Antibody Fv variants against a bacterial Dabb family protein

Target sequence: MVYHIVMWNFLDSMTEEEKKSAGSRIKEELMAVKEQVKGAISIEVILSPLSSSNMEMALMSSFENEKALKQYQEHPAHLKAADYIRKVTCSRACMDYEI

Starting Fv: VH: QVQLVESGGGLVQPGGSLRLSCAASGFTLSDSEISWVRQAPGKGLEWVSAISEGGGITYYADSVKGRFTISRDNSKNTLYLQMNSLRAEDTAVYYCARDDVTPNRREPGAVWGQGTLVTVSS VL: QSALTQPASVSGSPGQSITISCTGTSSDVERLIGLSWYQQHPGKAPKLMIYGVSKRPSGVSNRFSGSKSGNTASLTISGLQAGDEADYYCSSFDSSSDTYVFGTGTKVEIK

Predicted complex (target, then binder):
Amino acid sequence: MVYHIVMWNFLDSMTEEEKKSAGSRIKEELMAVKEQVKGAISIEVILSPLSSSNMEMALMSSFENEKALKQYQEHPAHLKAADYIRKVTCSRACMDYEI
Amino acid sequence: QVQLVESGGGLVQPGGSLRLSCAASGFTLSDSEISWVRQAPGKGLEWVSAISEGGGITYYADSVKGRFTISRDNSKNTLYLQMNSLRAEDTAVYYCARDDVTPNRREPGAVWGQGTLVTVSS
Amino acid sequence: QSALTQPASVSGSPGQSITISCTGTSSDVERLIGLSWYQQHPGKAPKLMIYGVSKRPSGVSNRFSGSKSGNTASLTISGLQAGDEADYYCSSFDSSSDTYVFGTGTKVEIK
């Protein structure tokens, strides 16, 4: 099983209302990709980090294998969501691992 | 050193077609989002189209949707704008630009070409 | 296309400060992401002056500053100089249509 963890910060020029609106769209779009890709096991988007966090949004996801992760990332719906994320975020950290 | 150069502008009749080219040097086009932006004589700037880094997603202004197609040839490091069903209101100088309209870059690599003139007239 | 509205012109004397406004036509400010300002001299391509609402690219004078409040962004030019006489455009990404938009443009005149 392959795990895919991504964290972002929103643009520092964005207001809290702008961040909330963008986060809701990102969650909706990333969750919708799961319905279109075989081998995606779980996809969660975290928008309410605790105050100890230095990151504002996270994707917590798991896949059957590396091939399934690659198919998810290359899916046209994911490419669109990822491009929107790039427009509204200024940082990205990613960790992929297998158990 | 970093440069964008547009070409392919000219005079065309309404309903005609034209393909613009934007040649990049000093950087790899596929690493950046690239836009076409136009400016009618004596008028303001109008965003026309963009292609995402990697090329997976294309964007169009409503005024050109269905008539214009943005594309990229990575082997030639060249961006294209195929313009079909041209109208008089498409008359403008057309610029290609790297990241100039993207709100997010920490150090935007603002690169604009010199523009190429398209005139749509009978 | 959604418009960002700017005054047609703003004028000032050498050494003064001027401010150019850029106002969204939609009351939903969450739609417009980031904001950039461009300077354009006649016959030239635009030059990026401000991005991310208030950030300056390398090589842009600190006489140029940007801000945003509600549905209105502002570009301020302090210590106005003859070389600042140009057209100025704001720009943003409209997340409701996934398109970029430019403002209507402002001519800055030195008197």
């Amino acid at each position: 099983m392959v795990y895919h963890i991504v964290m972002w910060n929103f643009l520092d020029s964005m207001t809290e209302e702008e961040k909330k609106s963008a986060g809701s769209r990102i969650k909706e779009e990333l969750m919708a990709v799961k319905e279109q890709v075989k081998g995606a096991i779980s996809i969660e988007v975290i928008l309410s980090p605790l105050s100890s966090s230095n990151m504002e949004m996270a994707l917590m996801s798991s896949f059957e294998n590396e091939k399934a992760l690659k198919q998810y990332q290359e899916h046209p719906a994911h490419l669109k969501a990822a491009d929107y994320i790039r427009k509204v975020t200024c940082s990205r950290a990613c960790m992929d691992y297998e158990i | 050193q970093v440069q964008l150069v547009e070409s392919g502008g000219g005079l065309v009749q309404p309903g005609g077609s034209l393909r613009l080219s934007c040649a990049a040097s000093g950087f790899t086009l596929s690493d950046s989002e690239i836009s076409w932006v136009r400016q009618a004589p004596g008028k303001g700037l109008e965003w026309v189209s963009a292609i995402s880094e990697g090329g997976g997603i294309t964007y169009y202004a409503d005024s050109v949707k269905g008539r214009f197609t943005i594309s990229r040839d990575n082997s030639k490091n060249t961006l294209y704008l195929q313009m079909n069903s041209l109208r008089a209101e498409d008359t403008a100088v057309y610029y290609c630009a790297r990241d100039d309209v993207t709100p997010n870059r920490r150090e935007p690599g603002a690169v604009w070409g010199q523009g190429t003139l398209v005139t749509v007239s009978s | 296309q959604s418009a960002l509205t700017q005054p047609a012109s703003v004028s000032g004397s050498p050494g003064q400060s001027i401010t150019i406004s850029c106002t969204g036509t939609s009351s939903d400010v969450e739609r417009l992401i980031g904001l950039s300002w461009y300077q354009q001299h006649p016959g030239k391509a635009p030059k990026l002056m401000i991005y991310g609402v208030s950030k300056r690219p390398s090589g842009v004078s600190n006489r140029f500053s940007g801000s945003k409040s509600g549905n209105t962004a502002s570009l301020t030019i302090s210590g106005l100089q003859a070389g600042d006489e140009a057209d100025y455009y704001c720009s943003s990404f409209d997340s409701s249509s996934d398109t970029y938009v430019f403002g209507t443009g402002t001519k800055v005149e030195i008197k």

The site was a mostly helical, highly charged surface. The heavy chain (HC) faced target L79, K80, D83, R86 and K87, while the light chain (LC) reached D12, S13, E17, E18 and R25 and also met K80, K87 and V88. Residues are numbered sequentially along each chain, and those without an HC or LC label belong to the target. All structures and all shifts in binding were computed, and none was checked by measurement. Each variant was built on and compared with the template, the best design up to that point.

Variant 1. LC L32→Y was predicted to be neutral. The leucine in CDR-L1 only grazed E18, and the larger tyrosine did no more, suggesting that this position contributed little to the interface. The template was unchanged.

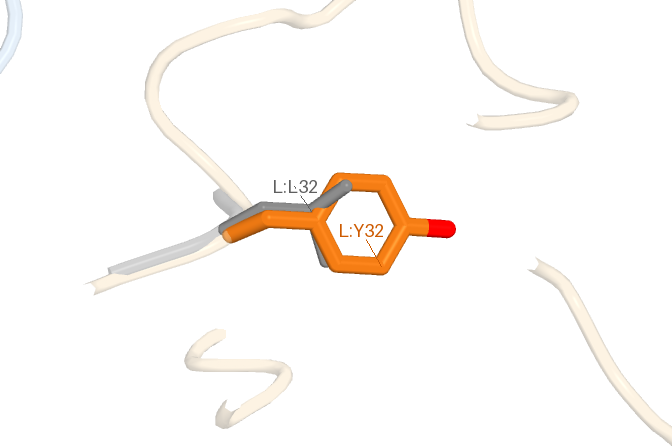
LC L32→Y, with no target residue near enough to draw; close-ups show the old side chain in gray, the new in orange and target residues in blue. Each close-up shows one of several predicted models, with close polar atoms joined by dashes; a bond that most other predictions lack is treated as absent in the text.

Variant 2. LC E30→G was predicted to be tolerated, with no net gain. The CDR-L1 glutamate had packed against E18 but lay close to the like-charged E17. Glycine removed that charge and most of the packing, while LC V29 came to rest on E17. Relief of repulsion and loss of contact may have cancelled, and the change was not kept.

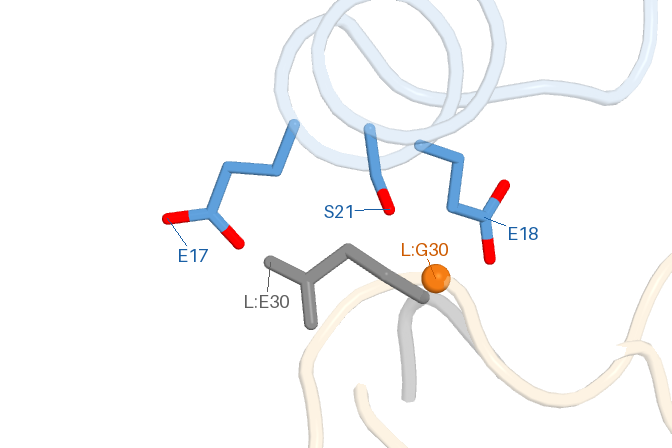
LC E30→G beside target E17, E18 and S21.

Variant 3. HC S52→N and Y59→W with LC K55→T and F93→H gave a large predicted loss. In the template, HC Y59 in CDR-H2 lay against D83 and hydrogen-bonded to it, HC S52 brushed D83 and R86, LC K55 paired with D12, and LC F93 rested on K87. The variant could not be placed reliably on the target, so its contacts were unknown and no single change could be blamed.

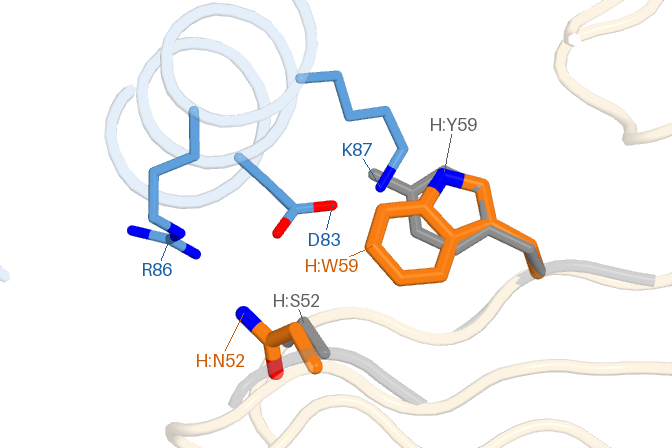
HC Y59→W and S52→N near target D83, R86 and K87, with the variant laid onto the template's pose.

Variant 4. HC G56→N and Y59→K with LC I33→K were predicted to be severely damaging. HC G56 had only skimmed L79, but the lysines replaced the tyrosine on D83 and a CDR-L1 isoleucine packed against V88. Positive charge near K87 and the nonpolar V88 may have been costly, although no dependable binding pose emerged to support this.

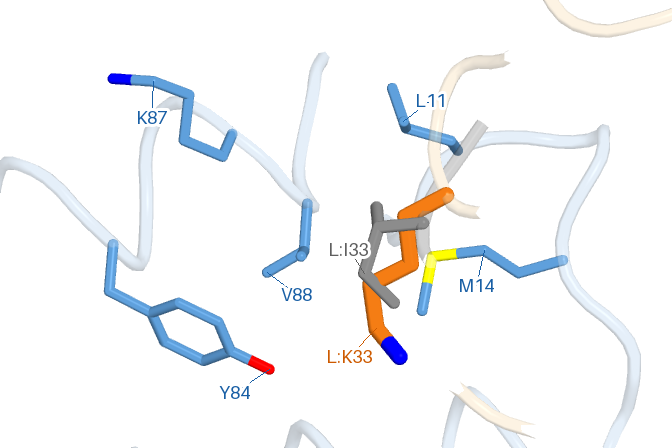
LC I33→K among target L11, M14, Y84, K87 and V88.

Variant 5. With HC S52→D, E53→W and Y59→F plus LC Y100→E, the modelled interface deteriorated sharply. The changes removed the acid that paired HC E53 with R86, the HC Y59 hydroxyl, and the LC Y100 side chain that had packed against and hydrogen-bonded to K87. They also put an acid near D83. Any of these could have mattered, and the pose was too uncertain to distinguish them.

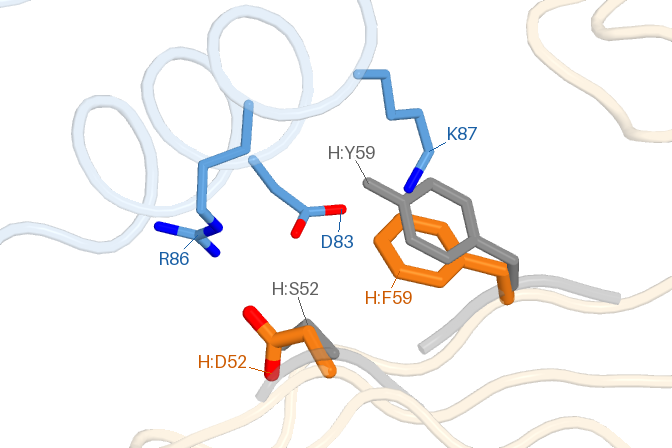
HC Y59→F and S52→D near target D83, R86 and K87, with the variant superposed on the template's pose.

Variant 6. HC N104→T with LC K55→R, F93→Y and S95→Q was predicted to be neutral. In CDR-H3, HC T104 traded the asparagine's hydrogen bonds to the R86 and T89 backbone for packing and a hydrogen bond at C90. LC R55 preserved the D12 salt bridge, LC Y93 stayed on K87 and reached Y84, and LC Q95 kept its backbone bond to R25 while adding a hydrogen bond to Y84. The extra contacts brought no net benefit, and the template stood.

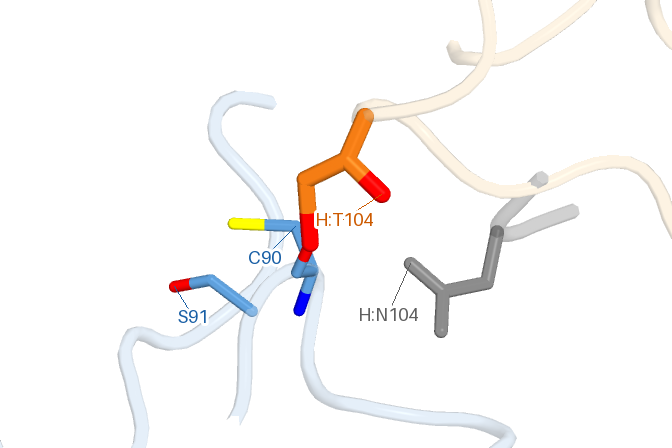
HC N104→T beside target C90 and S91, with the template laid onto the variant's pose.

Variant 7. LC E30→S outperformed the template in silico. Serine dropped the negative charge next to E17 and packed against both E17 and E18. Since glycine had also removed the charge without a gain, the benefit probably came from doing so while retaining contact. This variant became the template.

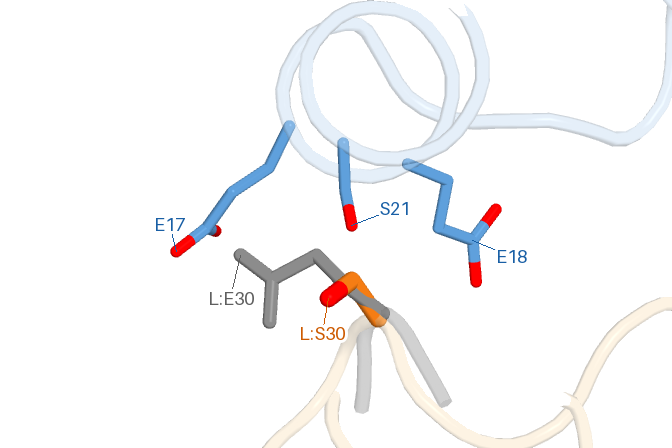
LC E30→S beside target E17, E18 and S21.

Variant 8. HC I57→V, V101→R and R105→D together gave a predicted gain. The shorter HC V57 kept the isoleucine's packing on L79 and the aliphatic stretch or tip of K80. In CDR-H3, HC R101 just reached K87, where valine had made no stable contact, and HC position 105 remained off the target. These contacts did not explain the gain. All three changes were carried forward.

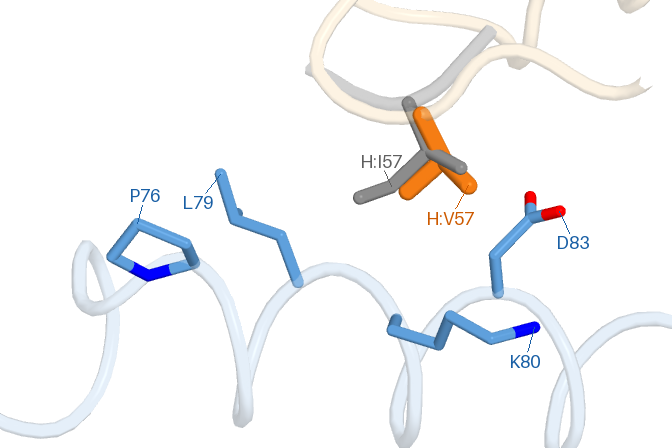
HC I57→V near target P76, L79, K80 and D83.

Variant 9. HC S52→E and Y59→W with LC K55→N and D98→V were predicted to be strongly deleterious. The pose shifted, with HC E52 forming a salt bridge to R86 and HC W59 lying on K87 instead of bonding to D83. LC N55 lost D12, and LC V98 in CDR-L3 gave up the aspartate's salt bridges to R25 and K80. The new ion pair apparently could not repay these losses, and the variant was dropped.

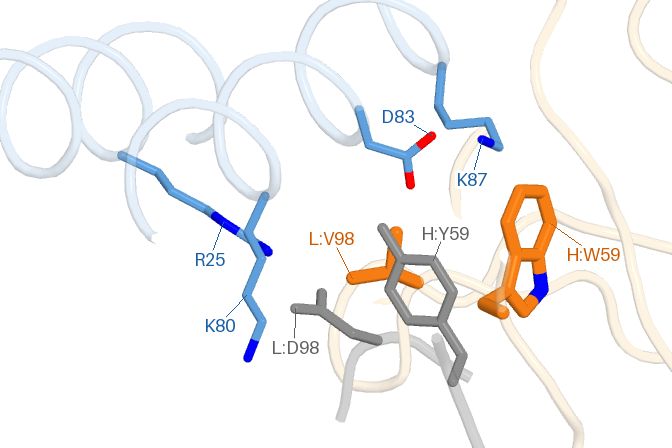
HC Y59→W and LC D98→V with target R25, K80, D83 and K87.

Variant 10. HC P103→D and G109→F with LC I33→L and V53→A were predicted to be advantageous. HC D103 newly grazed C90 and S91, HC F109 stayed clear of the target, LC L33 packed on E18 rather than V88, and LC A53 let go of S13. Elsewhere, HC R101 now hydrogen-bonded to the R86 and T89 backbone, and HC N104 made a main-chain bond with D12. The gain may therefore have come indirectly, from a better seated CDR-H3. All four changes entered the template.

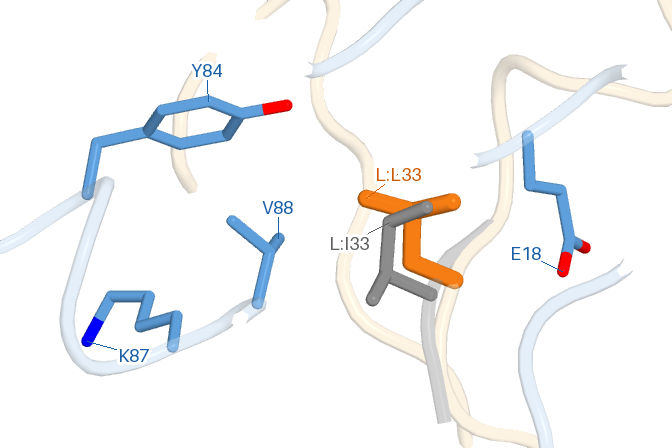
LC I33→L near target E18, Y84, K87 and V88.

Variant 11. HC S52→E, R101→T and R106→T underperformed by a wide margin in silico. HC E52 paired with R86 but put a negative charge against D83, where serine had packed without one. HC T101 lost the arginine's bonds to the target backbone, and HC T106 barely reached L11, whereas the arginine had packed on L11 and K87. The salt bridges from LC K55 to D12 and LC K68 to E18 also disappeared. The template was retained.

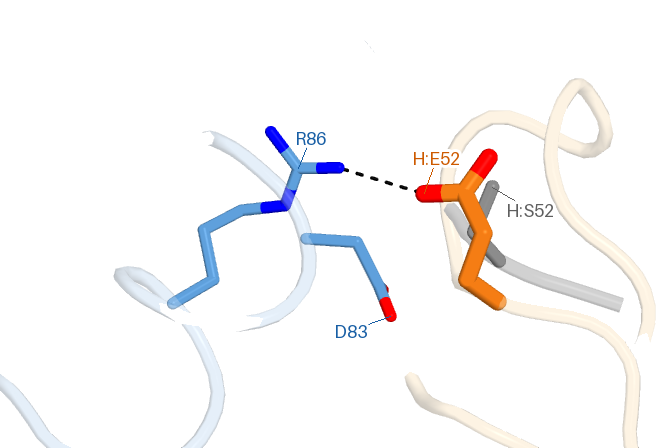
HC S52→E beside target D83 and R86.

Variant 12. HC Y59→D with LC F93→Q and S95→Q led to a predicted loss. The tyrosine had spanned K80, D83 and K87; aspartate gained a salt bridge to K80 but faced the like-charged D83. LC Q93 kept little of the phenylalanine's packing on Y84 and K87, and the LC K55 bridge to D12 broke. LC Q95 again bonded to Y84 and had been tolerated in variant 6, so the two lost rings were the likelier cause. Nothing was kept.

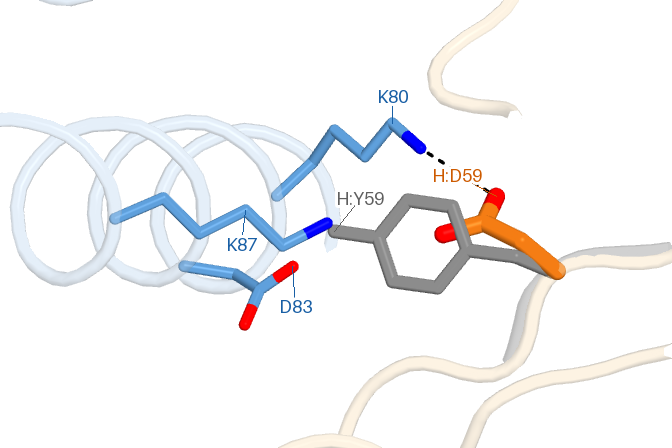
HC Y59→D near target K80, D83 and K87.

Variant 13. HC R101→L was predicted to be damaging. Leucine cannot donate side-chain hydrogen bonds, and it made no stable contact where arginine had bound the R86 and T89 backbone. HC R106 picked up the R86 backbone but left L11, and LC K68 lost E18. This lone change isolated the value of HC R101, which probably anchored the loop and was retained.

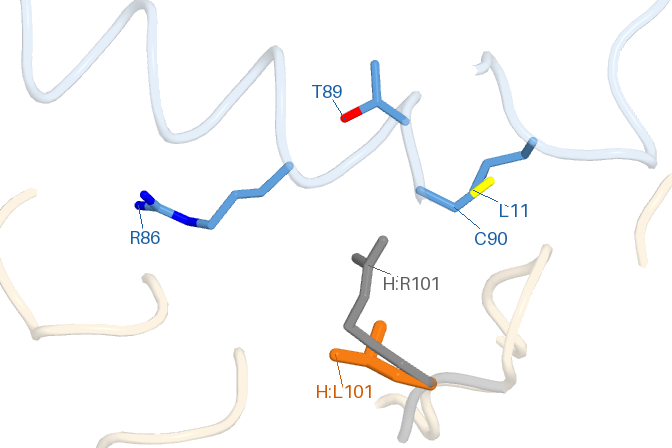
HC R101→L near target L11, R86, T89 and C90.

Variant 14. HC E33→D and N104→S with LC S30→V were predicted to be tolerated. HC D33 in CDR-H1 kept the K87 salt bridge and remained close to D83. HC S104 lost packing on D12 but held the main-chain bond, which needs no particular side chain. LC V30 left E17 and E18, perhaps offset by LC L33 settling on M14. With no net gain, the template stayed.

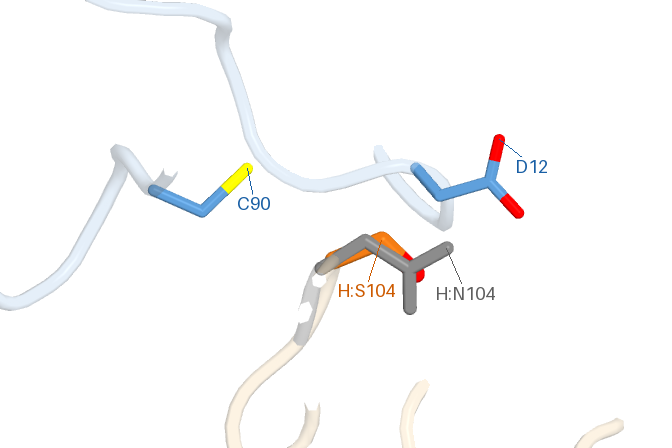
HC N104→S beside target D12 and C90.

Variant 15. HC E33→G, G56→S, Y59→P and R106→F underperformed in silico. HC G33 gave up the K87 salt bridge, and HC P59 made none of the tyrosine's contacts. HC F106 held L11 but not K87, while HC S56 packed on L79 as HC V57 moved off it. Lost contact with K87 and D83 plausibly outweighed the removal of like charges beside them, and the variant was set aside.

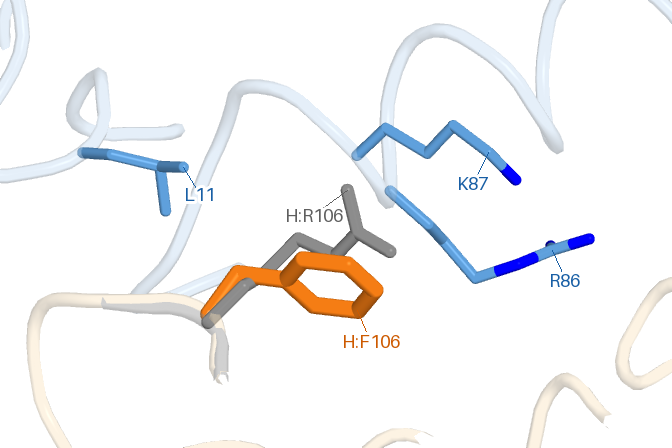
HC R106→F near target L11, R86 and K87.

Variant 10 was the best design overall, with a confidently modelled interface and a large predicted gain over the start. It carried HC I57→V, V101→R, P103→D, R105→D and G109→F, and LC E30→S, I33→L and V53→A.

Final Fv: VH: QVQLVESGGGLVQPGGSLRLSCAASGFTLSDSEISWVRQAPGKGLEWVSAISEGGGVTYYADSVKGRFTISRDNSKNTLYLQMNSLRAEDTAVYYCARDDRTDNDREPFAVWGQGTLVTVSS VL: QSALTQPASVSGSPGQSITISCTGTSSDVSRLLGLSWYQQHPGKAPKLMIYGASKRPSGVSNRFSGSKSGNTASLTISGLQAGDEADYYCSSFDSSSDTYVFGTGTKVEIK

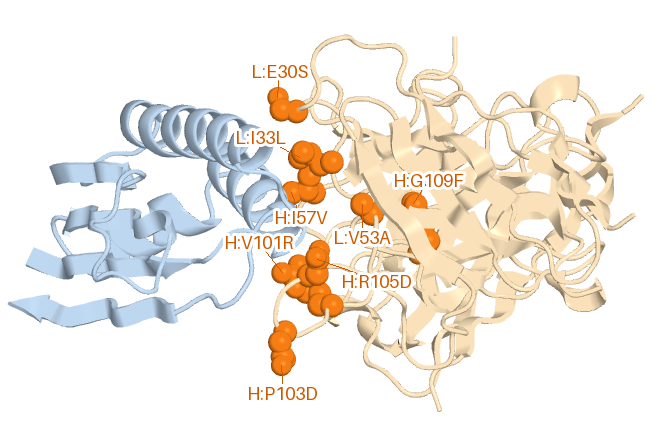
The final complex, with the target in pale blue, the Fv in pale orange and side chains that differ from the start as orange spheres.

The predictions favored a binder that covers the K80 to K87 helix with aromatic rings: tyrosine at HC 59, bonding to D83, and phenylalanine or tyrosine at LC 93, on Y84 and K87. They favored complementary charges around these, with acids at HC 33 for K87, HC 53 for R86 and LC 98 for R25 and K80, and bases at LC 55 for D12 and LC 68 for E18. The clearest single-change evidence supported arginine at HC 101, bonding to the R86 and T89 backbone, and a small, uncharged serine at LC 30 beside E17. LC 32 and HC 104 appeared more permissive.

The predictions argued against replacing HC Y59, enlarging HC S52 next to D83, or removing the charge at LC 55. Every variant that did so lost ground, although each also carried other changes. A new salt bridge was not enough when established packing and hydrogen bonds were lost along with it.